The target is a CHC2 zinc finger domain-containing protein from Bacteroidaceae.

Target sequence: MNIETAKQINLADYLHSLGYSPVKQQGINLWYKSPLREETEASFKVNTERNQWYDFGLGKGGGIIELAAHLYATDHVPYLLERIAEQTPHVHPVSFFYGTHALPISIC

Starting antibody Fv, numbered sequentially along each chain: VH: EVKLVESGGGLVQPGGSRKLSCAASGFTFSDYFMAWVRQAPGKGPEWVAFILDYGDDAYYADTVTGRFTISRENAKNTLYLEMSSLRSEDTAMYYCARNKDDGYDLNALDYWGQGTSVTVSS VL: DVVMTQTPLSLPVSLGDQASISCRSSQSLDYRFLPADLHWYLQKPGQSPKLLIYKASNRDSGVPDRFSGSGSGTDFTLKISRVEAEDLGVYFCSQTAGGSYTFGGGTKLEIK

The two are predicted to dock like this:
């Protein structure tokens, strides 16, 4: 897996593969209890059009590689790409998805 | 050259309203988080609000929550601060500031405007 | 809320002296493998603040190498190896850990 392929992975699908589900949806935004810290109120947002996240409690954000860097506490990109690949073997690049991301859509 | 120019300050009575503007140039405005920071005479800076690069979310200091609204028009390279229910404690120089780096994390404020003064006095 | 405490409040110097300014936070500014979320600014009289150091130790573009930042956790230091007239003014530290900006009260660097 390379950087370009990893960036096409849907963040909400990645989070779901890690066991995280959104608490609520507001338009294009999905809100989560942060996967990066303990909290009781959702302050972690995924913008589904930009495929980017932002954690209001940390002041940190980014794409899938940055999220993995925070989760694994490292900036070693080859390691992160391998972890992402292990956890998303069934997630297709964004170019294969149609419609909304409210439910997983698999198209062959 | 990055340039931030604030306007819209002045004298206002307690309970009044004011809308500040910040004209941005010399960078891709829509790539950056932006902030308003104020400074009362003889005091250190106090953060007021910041807004994400697309303008979809904003965060406010407790001292202004419910009274101030930050917004942006990316097509016009302009940041705004709408202030209502103004108090004497809101008297300060108001600066428009750019978050360093292009849009992921809160970081240092690498460019500041010259500021616009707001005085709340009866 | 994170409280930023700067010492000293006033630092009189002669030109060419080394200067050292301290900033202490009420809680750790460290985050995982990343540099601490601590920044330094200089505000000259009649001017807006200008960024000097970001993320504890990184000089912003165009900042002379006589400025250096260090520290971690709750204790941070800005050093100026040889003070020049253009370095006079008020220095502020700030933090961005925890999703907001908080500033110190300032340290005035002034001529003896």
């Amino acid at each position: 897996m390379n950087i370009e392929t990893a960036k096409q992975i849907n963040l909400a699908d990645y989070l779901h593969s890690l066991g995280y589900s959104p608490v609520k949806q507001q338009g294009i935004n999905l809100w989560y209890k942060s996967p990066l810290r303990e909290e009781t109120e959702a302050s972690f947002k995924v913008n589904t059009e930009r495929n980017q996240w932002y954690d209001f409690g940390l002041g940190k954000g980014g794409g899938i590689i940055e999220l993995a860097a925070h989760l694994y506490a490292t900036d070693h990109v080859p390691y992160l790409l391998e972890r992402i690949a292990e956890q998303t073997p069934h997630v297709h690049p964004v170019s294969f998805f149609y419609g909304t991301h409210a439910l997983p859509i698999s198209i062959c | 050259e990055v340039k931030l120019v604030e306007s819209g300050g002045g004298l206002v009575q307690p309970g009044g309203s004011r809308k500040l503007s910040c004209a941005a140039s010399g960078f891709t405005f829509s790539d950056y988080f932006m902030a308003w920071v104020r400074q009362a005479p003889g005091k250190g800076p106090e953060w007021v609000a910041f807004i994400l690069d697309y303008g979809d979310d904003a965060y406010y200091a407790d001292t202004v929550t419910g009274r101030f609204t930050i917004s942006r028009e990316n097509a016009k390279n302009t940041l705004y601060l709408e202030m209502s229910s103004l108090r004497s404690e809101d008297t300060a120089m108001y600066y428009c500031a750019r978050n360093k780096d292009d849009g992921y994390d809160l970081n240092a404020l690498d460019y500041w405007g010259q500021g616009t003064s707001v005085t709340v006095s009866s | 809320d994170v409280v930023m405490t700067q010492t000293p409040l006033s630092l009189p110097v002669s030109l060419g002296d080394q200067a050292s300014i301290s900033c202490r936070s009420s809680q750790s500014l460290d985050y995982r493998f990343l540099p601490a979320d601590l920044h330094w600014y200089l505000q000259k009289p009649g001017q807006s603040p200008k960024l000097l150091i970001y993320k504890a130790s990184n000089r912003d573009s165009g900042v002379p190498d006589r400025f250096s930042g260090s520290g971690s956790g709750t204790d941070f230091t800005l050093k100026i190896s040889r003070v020049e007239a253009e370095d006079l003014g008020v220095y502020f530290c700030s933090q961005t850990a925890g999703g907001s900006y908080t500033f110190g009260g300032g340290t005035k660097l002034e001529i003896k």

Every structure and binding outcome described here is a computational prediction, not a measurement.

The first variant carries heavy Y54P, replacing a CDR-H2 tyrosine that rests against target Arg50. The mutation is computed to be unfavorable, and the starting design remains the incumbent. The antibody docks differently, with the proline against target Gln26. Proline restricts the backbone, so a change in loop shape may matter more than the missing ring.

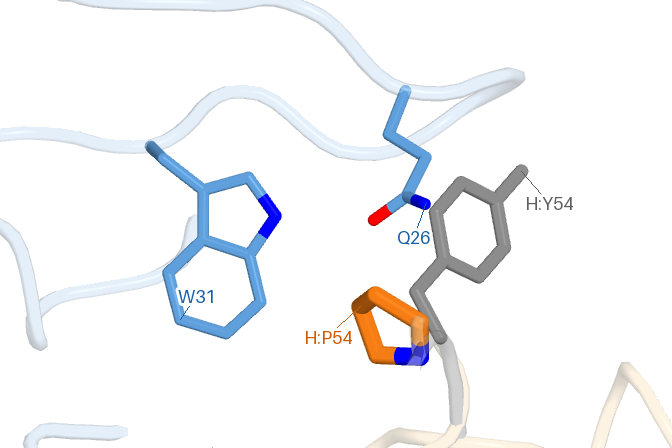
Heavy Y54P near target Gln26 and Trp31, with the old binder overlaid on the new pose (old side chain gray, new orange, target blue). Dashes in these pictures mark polar contacts in a single prediction; only those that persist from model to model count as bonds in the text.

Heavy Y54D + light F33L alters the same tyrosine along with a CDR-L1 phenylalanine that lies on target Ala73 and Thr74. This pair is computed to be unfavorable. Heavy Asp54 forms a salt bridge with target Lys45, but light Leu33 finds no lasting contact. Leucine may be too small to cover the patch, although the two effects are not separated here.

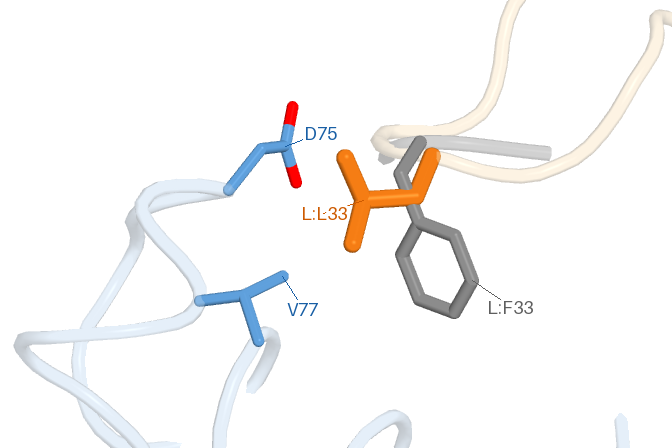
Light F33L near target Asp75 and Val77, with the old binder overlaid on the new pose.

In heavy D57Y + heavy L106W, aromatics replace an aspartate that pairs with target Lys45 and touches Phe56, and a leucine that lies on target Gly59, hydrogen-bonded backbone to backbone. The result is computed to be strongly unfavorable. No reliable binding mode emerges; added bulk or the lost charge could be responsible.

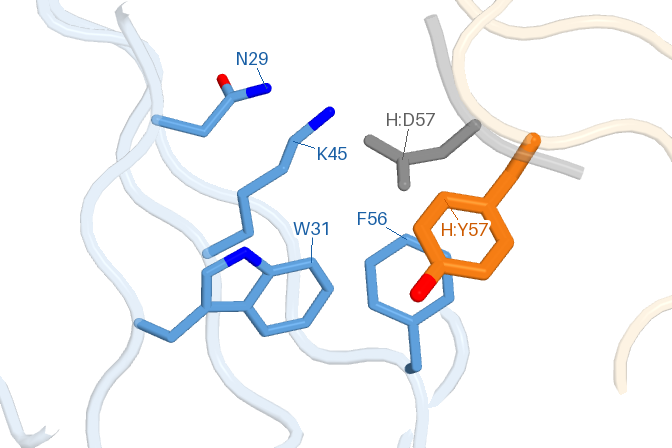
Heavy D57Y with target Asn29, Trp31, Lys45 and Phe56.

Heavy Y54F + light G98A removes the hydroxyl from the tyrosine on target Arg50 and adds a methyl to a CDR-L3 glycine that grazes target Phe56 and Gly57. The computed effect is neutral, so the incumbent stays. Heavy Phe54 still meets Arg50, and light Ala98 just reaches Gly57, suggesting that neither group matters much here.

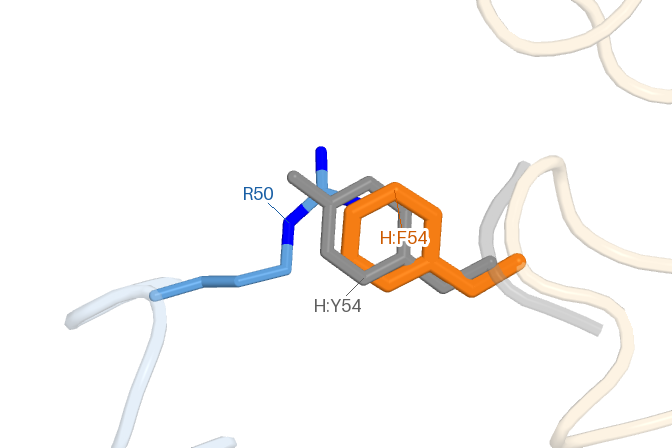
Heavy Y54F with target Arg50.

Light Y31A + light G99L truncates a tyrosine that contacts target Leu58, Lys60 and His70, with a hydrogen bond to the histidine, and enlarges a glycine that skims target Phe56 through Gly59. Together they are computed to be highly unfavorable. The antibody cannot be placed with confidence. Alanine may leave a gap, and leucine may crowd the target's loop.

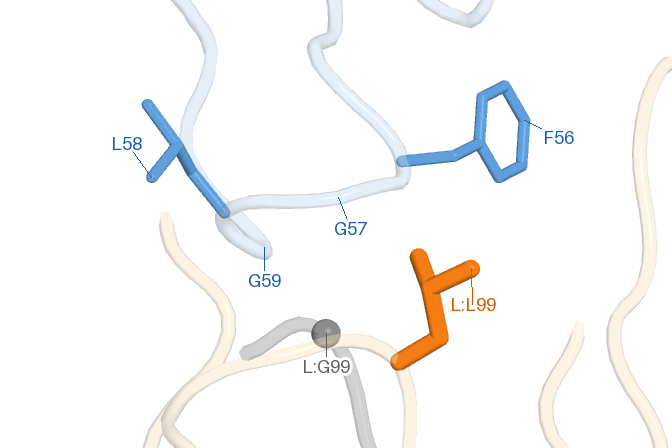
Light G99L overlaid on the earlier design's pose, with target Phe56 through Gly59.

Heavy D105N neutralizes a CDR-H3 aspartate that lies along target Lys60 and hydrogen-bonds to the backbone of Gly61. The change is computed to be favorable, and this variant becomes the incumbent. Asparagine keeps both interactions, so the contacts do not explain the gain. Possibly a neutral amide is less costly to withdraw from water than a carboxylate.

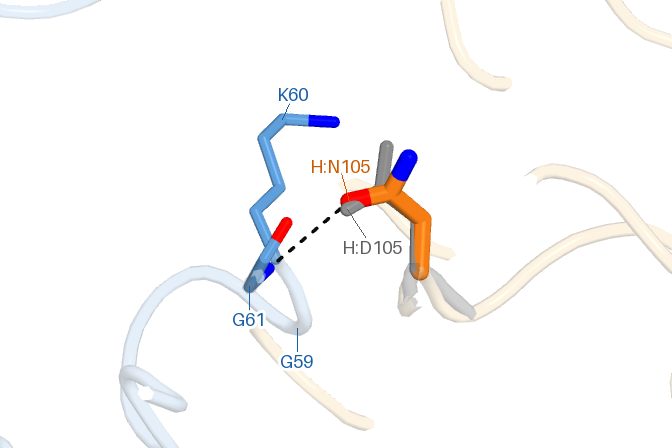
Heavy D105N with target Gly59, Lys60 and Gly61.

Heavy F33G + light D37R removes a CDR-H1 ring that rests on target Tyr54 and reverses the charge of an aspartate salt-bridged to target Lys60. The combination is computed to be strongly unfavorable, with no dependable model of the complex. Lost aromatic packing and repulsion between arginine and lysine are both plausible causes.

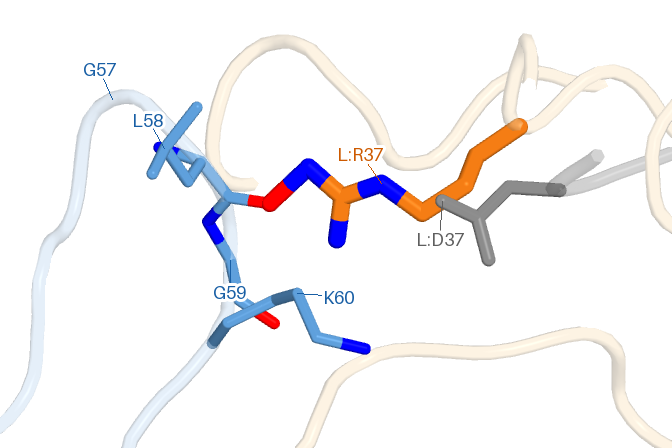
Light D37R with target Gly57 through Lys60.

Heavy N105L replaces the newly adopted asparagine, which touches target Lys60 and bonds to the Gly61 backbone. This single mutation is computed to be highly unfavorable. No convincing docked arrangement remains. Leucine is similar in size, but its side chain cannot hydrogen-bond as aspartate and asparagine do, so the position probably needs a polar group.

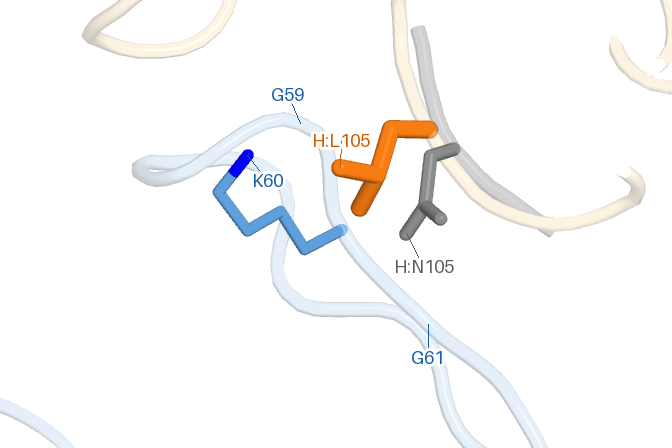
Heavy N105L overlaid on the earlier design's pose, with target Gly59, Lys60 and Gly61.

Light R32I + light L34F changes two CDR-L1 residues. The arginine contacts target His70 and hydrogen-bonds to the backbones of Leu36 and His70, while the leucine touches target Lys60. Computed to be favorable, both mutations join heavy D105N in the incumbent. Light Ile32 now sits on target Ala73, and light Phe34 spans target Lys60 and His70. Nonpolar packing around the end of this helix appears to outweigh the lost hydrogen bonds, though neither mutation can be credited alone.

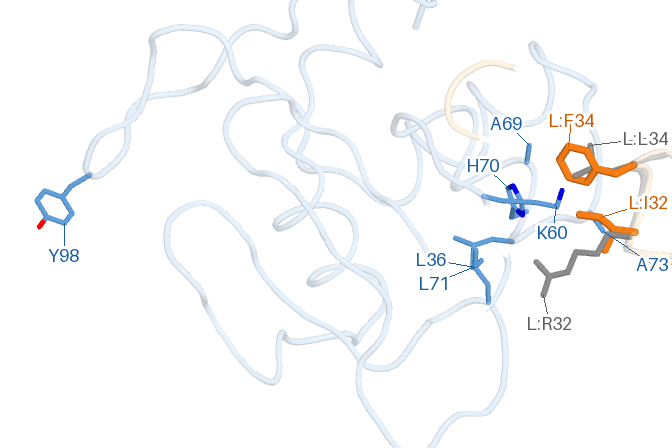
Light R32I + light L34F with target residues including Leu36, Lys60, His70 and Ala73.

Light G98T puts a branched side chain on the glycine that brushes target Phe56 and Gly57. It is computed to make little difference and is not retained. Threonine only skims those residues and Leu58, while heavy Tyr104 loses contact with target Tyr54. The position seems to accept small side chains without benefiting from them.

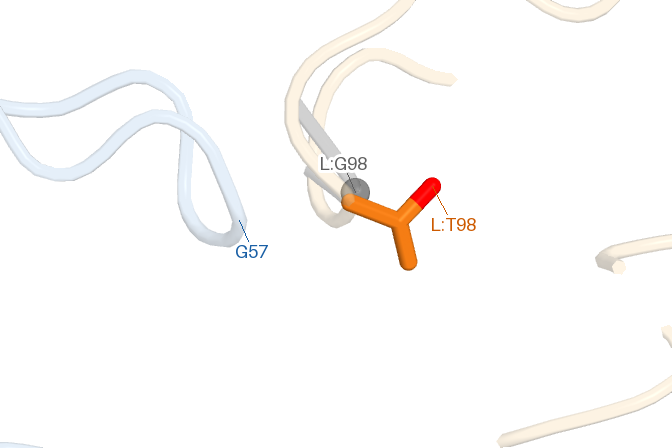
Light G98T with target Gly57.

Heavy D101K reverses the charge of a CDR-H3 residue that has no persistent contact with the target. The reversal is computed to be favorable and is carried forward. Lysine has no persistent partner either, but CDR-H2 contacts shift: heavy Leu52 gains target Phe56, heavy Tyr54 gains target Ile28, and heavy Asp56 hydrogen-bonds to target Asn29. Heavy Asp57 loses its salt bridge to target Lys45. The benefit is presumably indirect, through loop conformation or overall charge.

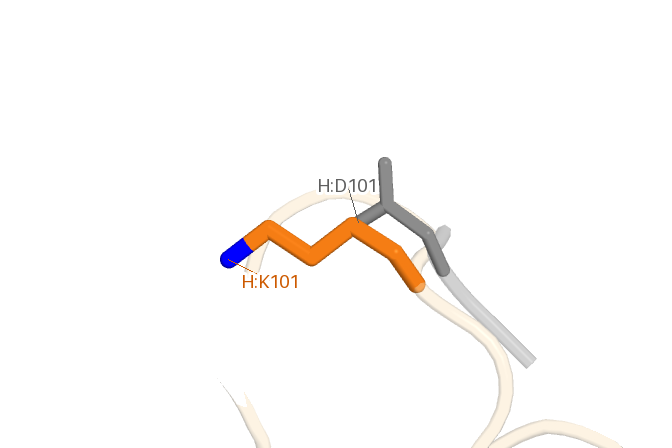
Heavy D101K, with no target residue near enough to be drawn.

Heavy Y104F removes the hydroxyl from a residue that lies against target Gln52, Trp53, Tyr54, Gly61 and Gly62 and shares a backbone hydrogen bond with Gly61. The outcome is computed to be neutral, leaving the incumbent in place. Phenylalanine loses Trp53 and Tyr54 but keeps the other contacts and the bond, so the hydroxyl appears dispensable.

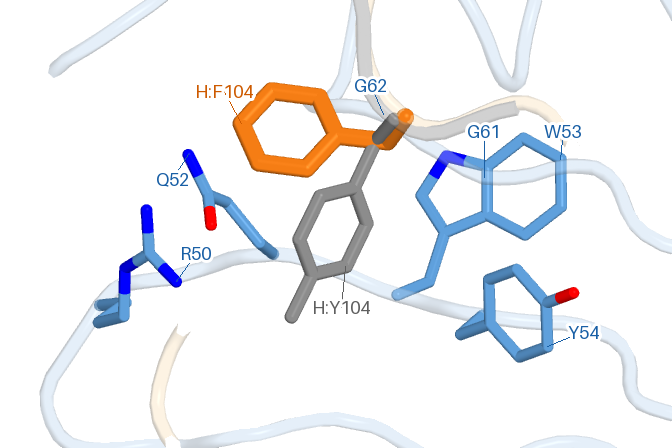
Heavy Y104F with target Arg50, Gln52, Trp53, Tyr54, Gly61 and Gly62.

Heavy F33Y + light D37P revisits the ring on target Tyr54 and the aspartate paired with target Lys60. This variant is computed to be unfavorable. Heavy Tyr33 preserves the ring contact, whereas light Pro37 does not steadily engage the target. Elsewhere, heavy Asp57 regains its bridge to target Lys45 and heavy Leu52 leaves target Phe56. The missing Lys60 salt bridge is a likely cause, but neither mutation is tested alone.

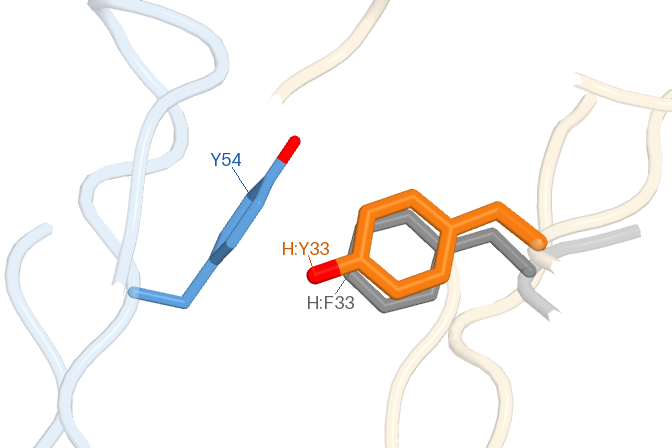
Heavy F33Y with target Tyr54.

Heavy Y104D substitutes a short acid for the ring covering target Gln52 through Tyr54, Gly61 and Gly62. Its effect is computed to be strongly unfavorable, and the complex has no trustworthy geometry. Given that phenylalanine is tolerated, these strands probably need a broad aromatic face, which a small charged group cannot supply.

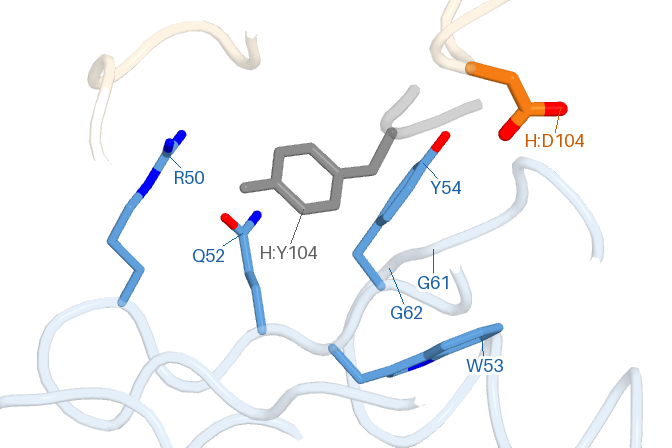
Heavy Y104D overlaid on the earlier design's pose, with target Arg50, Gln52 through Tyr54, Gly61 and Gly62.

Heavy Y59K exchanges a CDR-H2 tyrosine that leans on target Phe56. The exchange is computed to be neutral and is not kept. Lysine maintains the contact and adds a hydrogen bond to the Phe56 backbone, which may compensate for the lost ring.

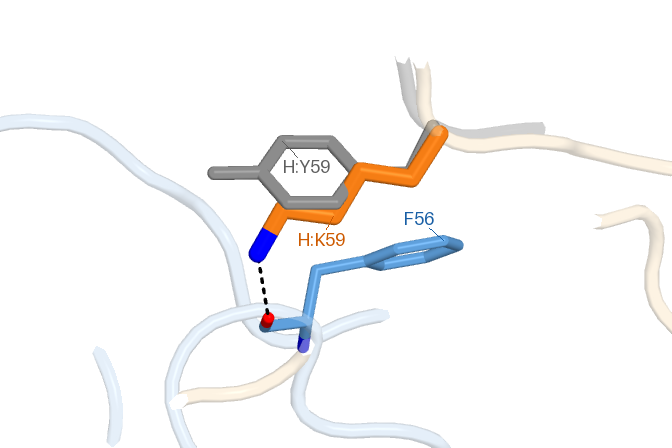
Heavy Y59K with target Phe56.

Heavy Y54D now appears alone, at a tyrosine that in this incumbent touches target Ile28 and Arg50 and hydrogen-bonds to Glu49. Computed binding is essentially unchanged, and tyrosine stays. The aspartate contacts Arg50 and bonds to target Asn47. Heavy Asp56 loses its bond to Asn47 and cedes its salt bridge with target Lys45 to heavy Asp57, while heavy Tyr104 loses target Gly62. This polar network seems able to trade partners. The result also points to light F33L as the liability in the earlier pair, although the background differs.

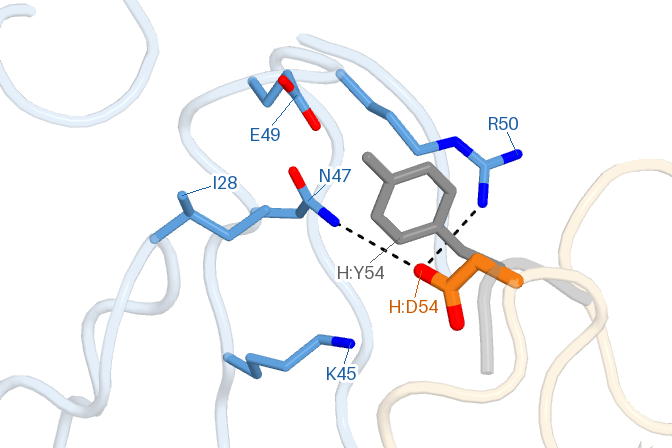
Heavy Y54D with target Ile28, Lys45, Asn47, Glu49 and Arg50.

Heavy Y59K + light Y31V replaces two tyrosines, the first on target Phe56 and the second on target Leu58, Lys60 and His70. The pair is computed to be unfavorable. Heavy Lys59 makes the same contacts as before, but light Val31 scarcely reaches Lys60 and has no hydrogen bond to His70. Since heavy Y59K alone is neutral in this incumbent, the loss probably comes from light Y31V.

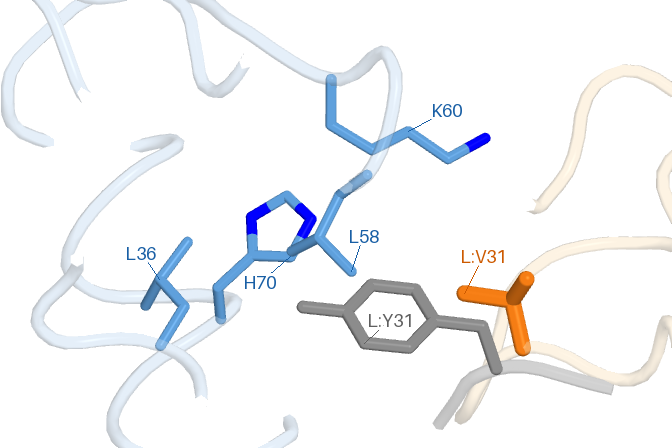
Light Y31V with target Leu36, Leu58, Lys60 and His70.

The best design is heavy D101K + heavy D105N + light R32I + light L34F. It is computed to be far more favorable than the start, with a confidently predicted interface.

Final sequence: VH: EVKLVESGGGLVQPGGSRKLSCAASGFTFSDYFMAWVRQAPGKGPEWVAFILDYGDDAYYADTVTGRFTISRENAKNTLYLEMSSLRSEDTAMYYCARNKKDGYNLNALDYWGQGTSVTVSS VL: DVVMTQTPLSLPVSLGDQASISCRSSQSLDYIFFPADLHWYLQKPGQSPKLLIYKASNRDSGVPDRFSGSGSGTDFTLKISRVEAEDLGVYFCSQTAGGSYTFGGGTKLEIK

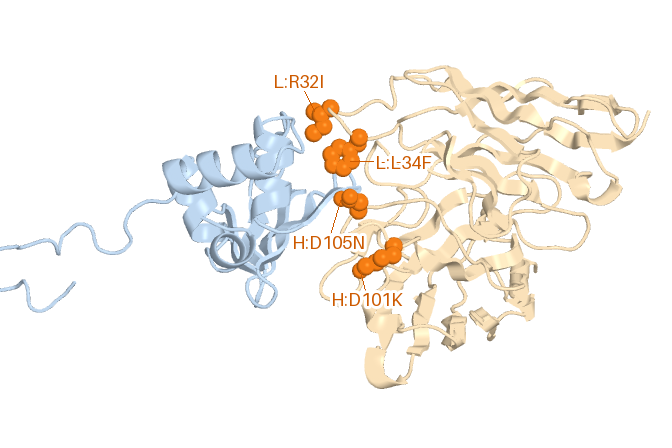
The final complex, with the target pale blue, the binder pale orange and side chains that differ from the start as orange spheres.

The predictions favor a binder that holds the target's Gly59 to Gly62 segment through an aromatic ring at heavy 104, a neutral hydrogen-bonding side chain at heavy 105 and the backbone of heavy Leu106. Beside it, they favor tyrosine at light 31, reaching target Leu58, Lys60 and His70. On evidence from paired mutations, they also favor an acid at light 37 facing target Lys60, a ring at heavy 33 on target Tyr54, and hydrophobic residues at light 32 to 34 around target His70 and Ala73. Lysine is preferred to aspartate at heavy 101, despite having no steady contact.

Heavy 54, heavy 59 and light 98 are more permissive. The models argue against proline at heavy 54, a small acid at heavy 104, leucine at heavy 105 and small side chains at light 31. With less certainty about the individual cause, they also disfavor arginine or proline at light 37, leucine at light 33, and added bulk at heavy 57, heavy 106 or light 99.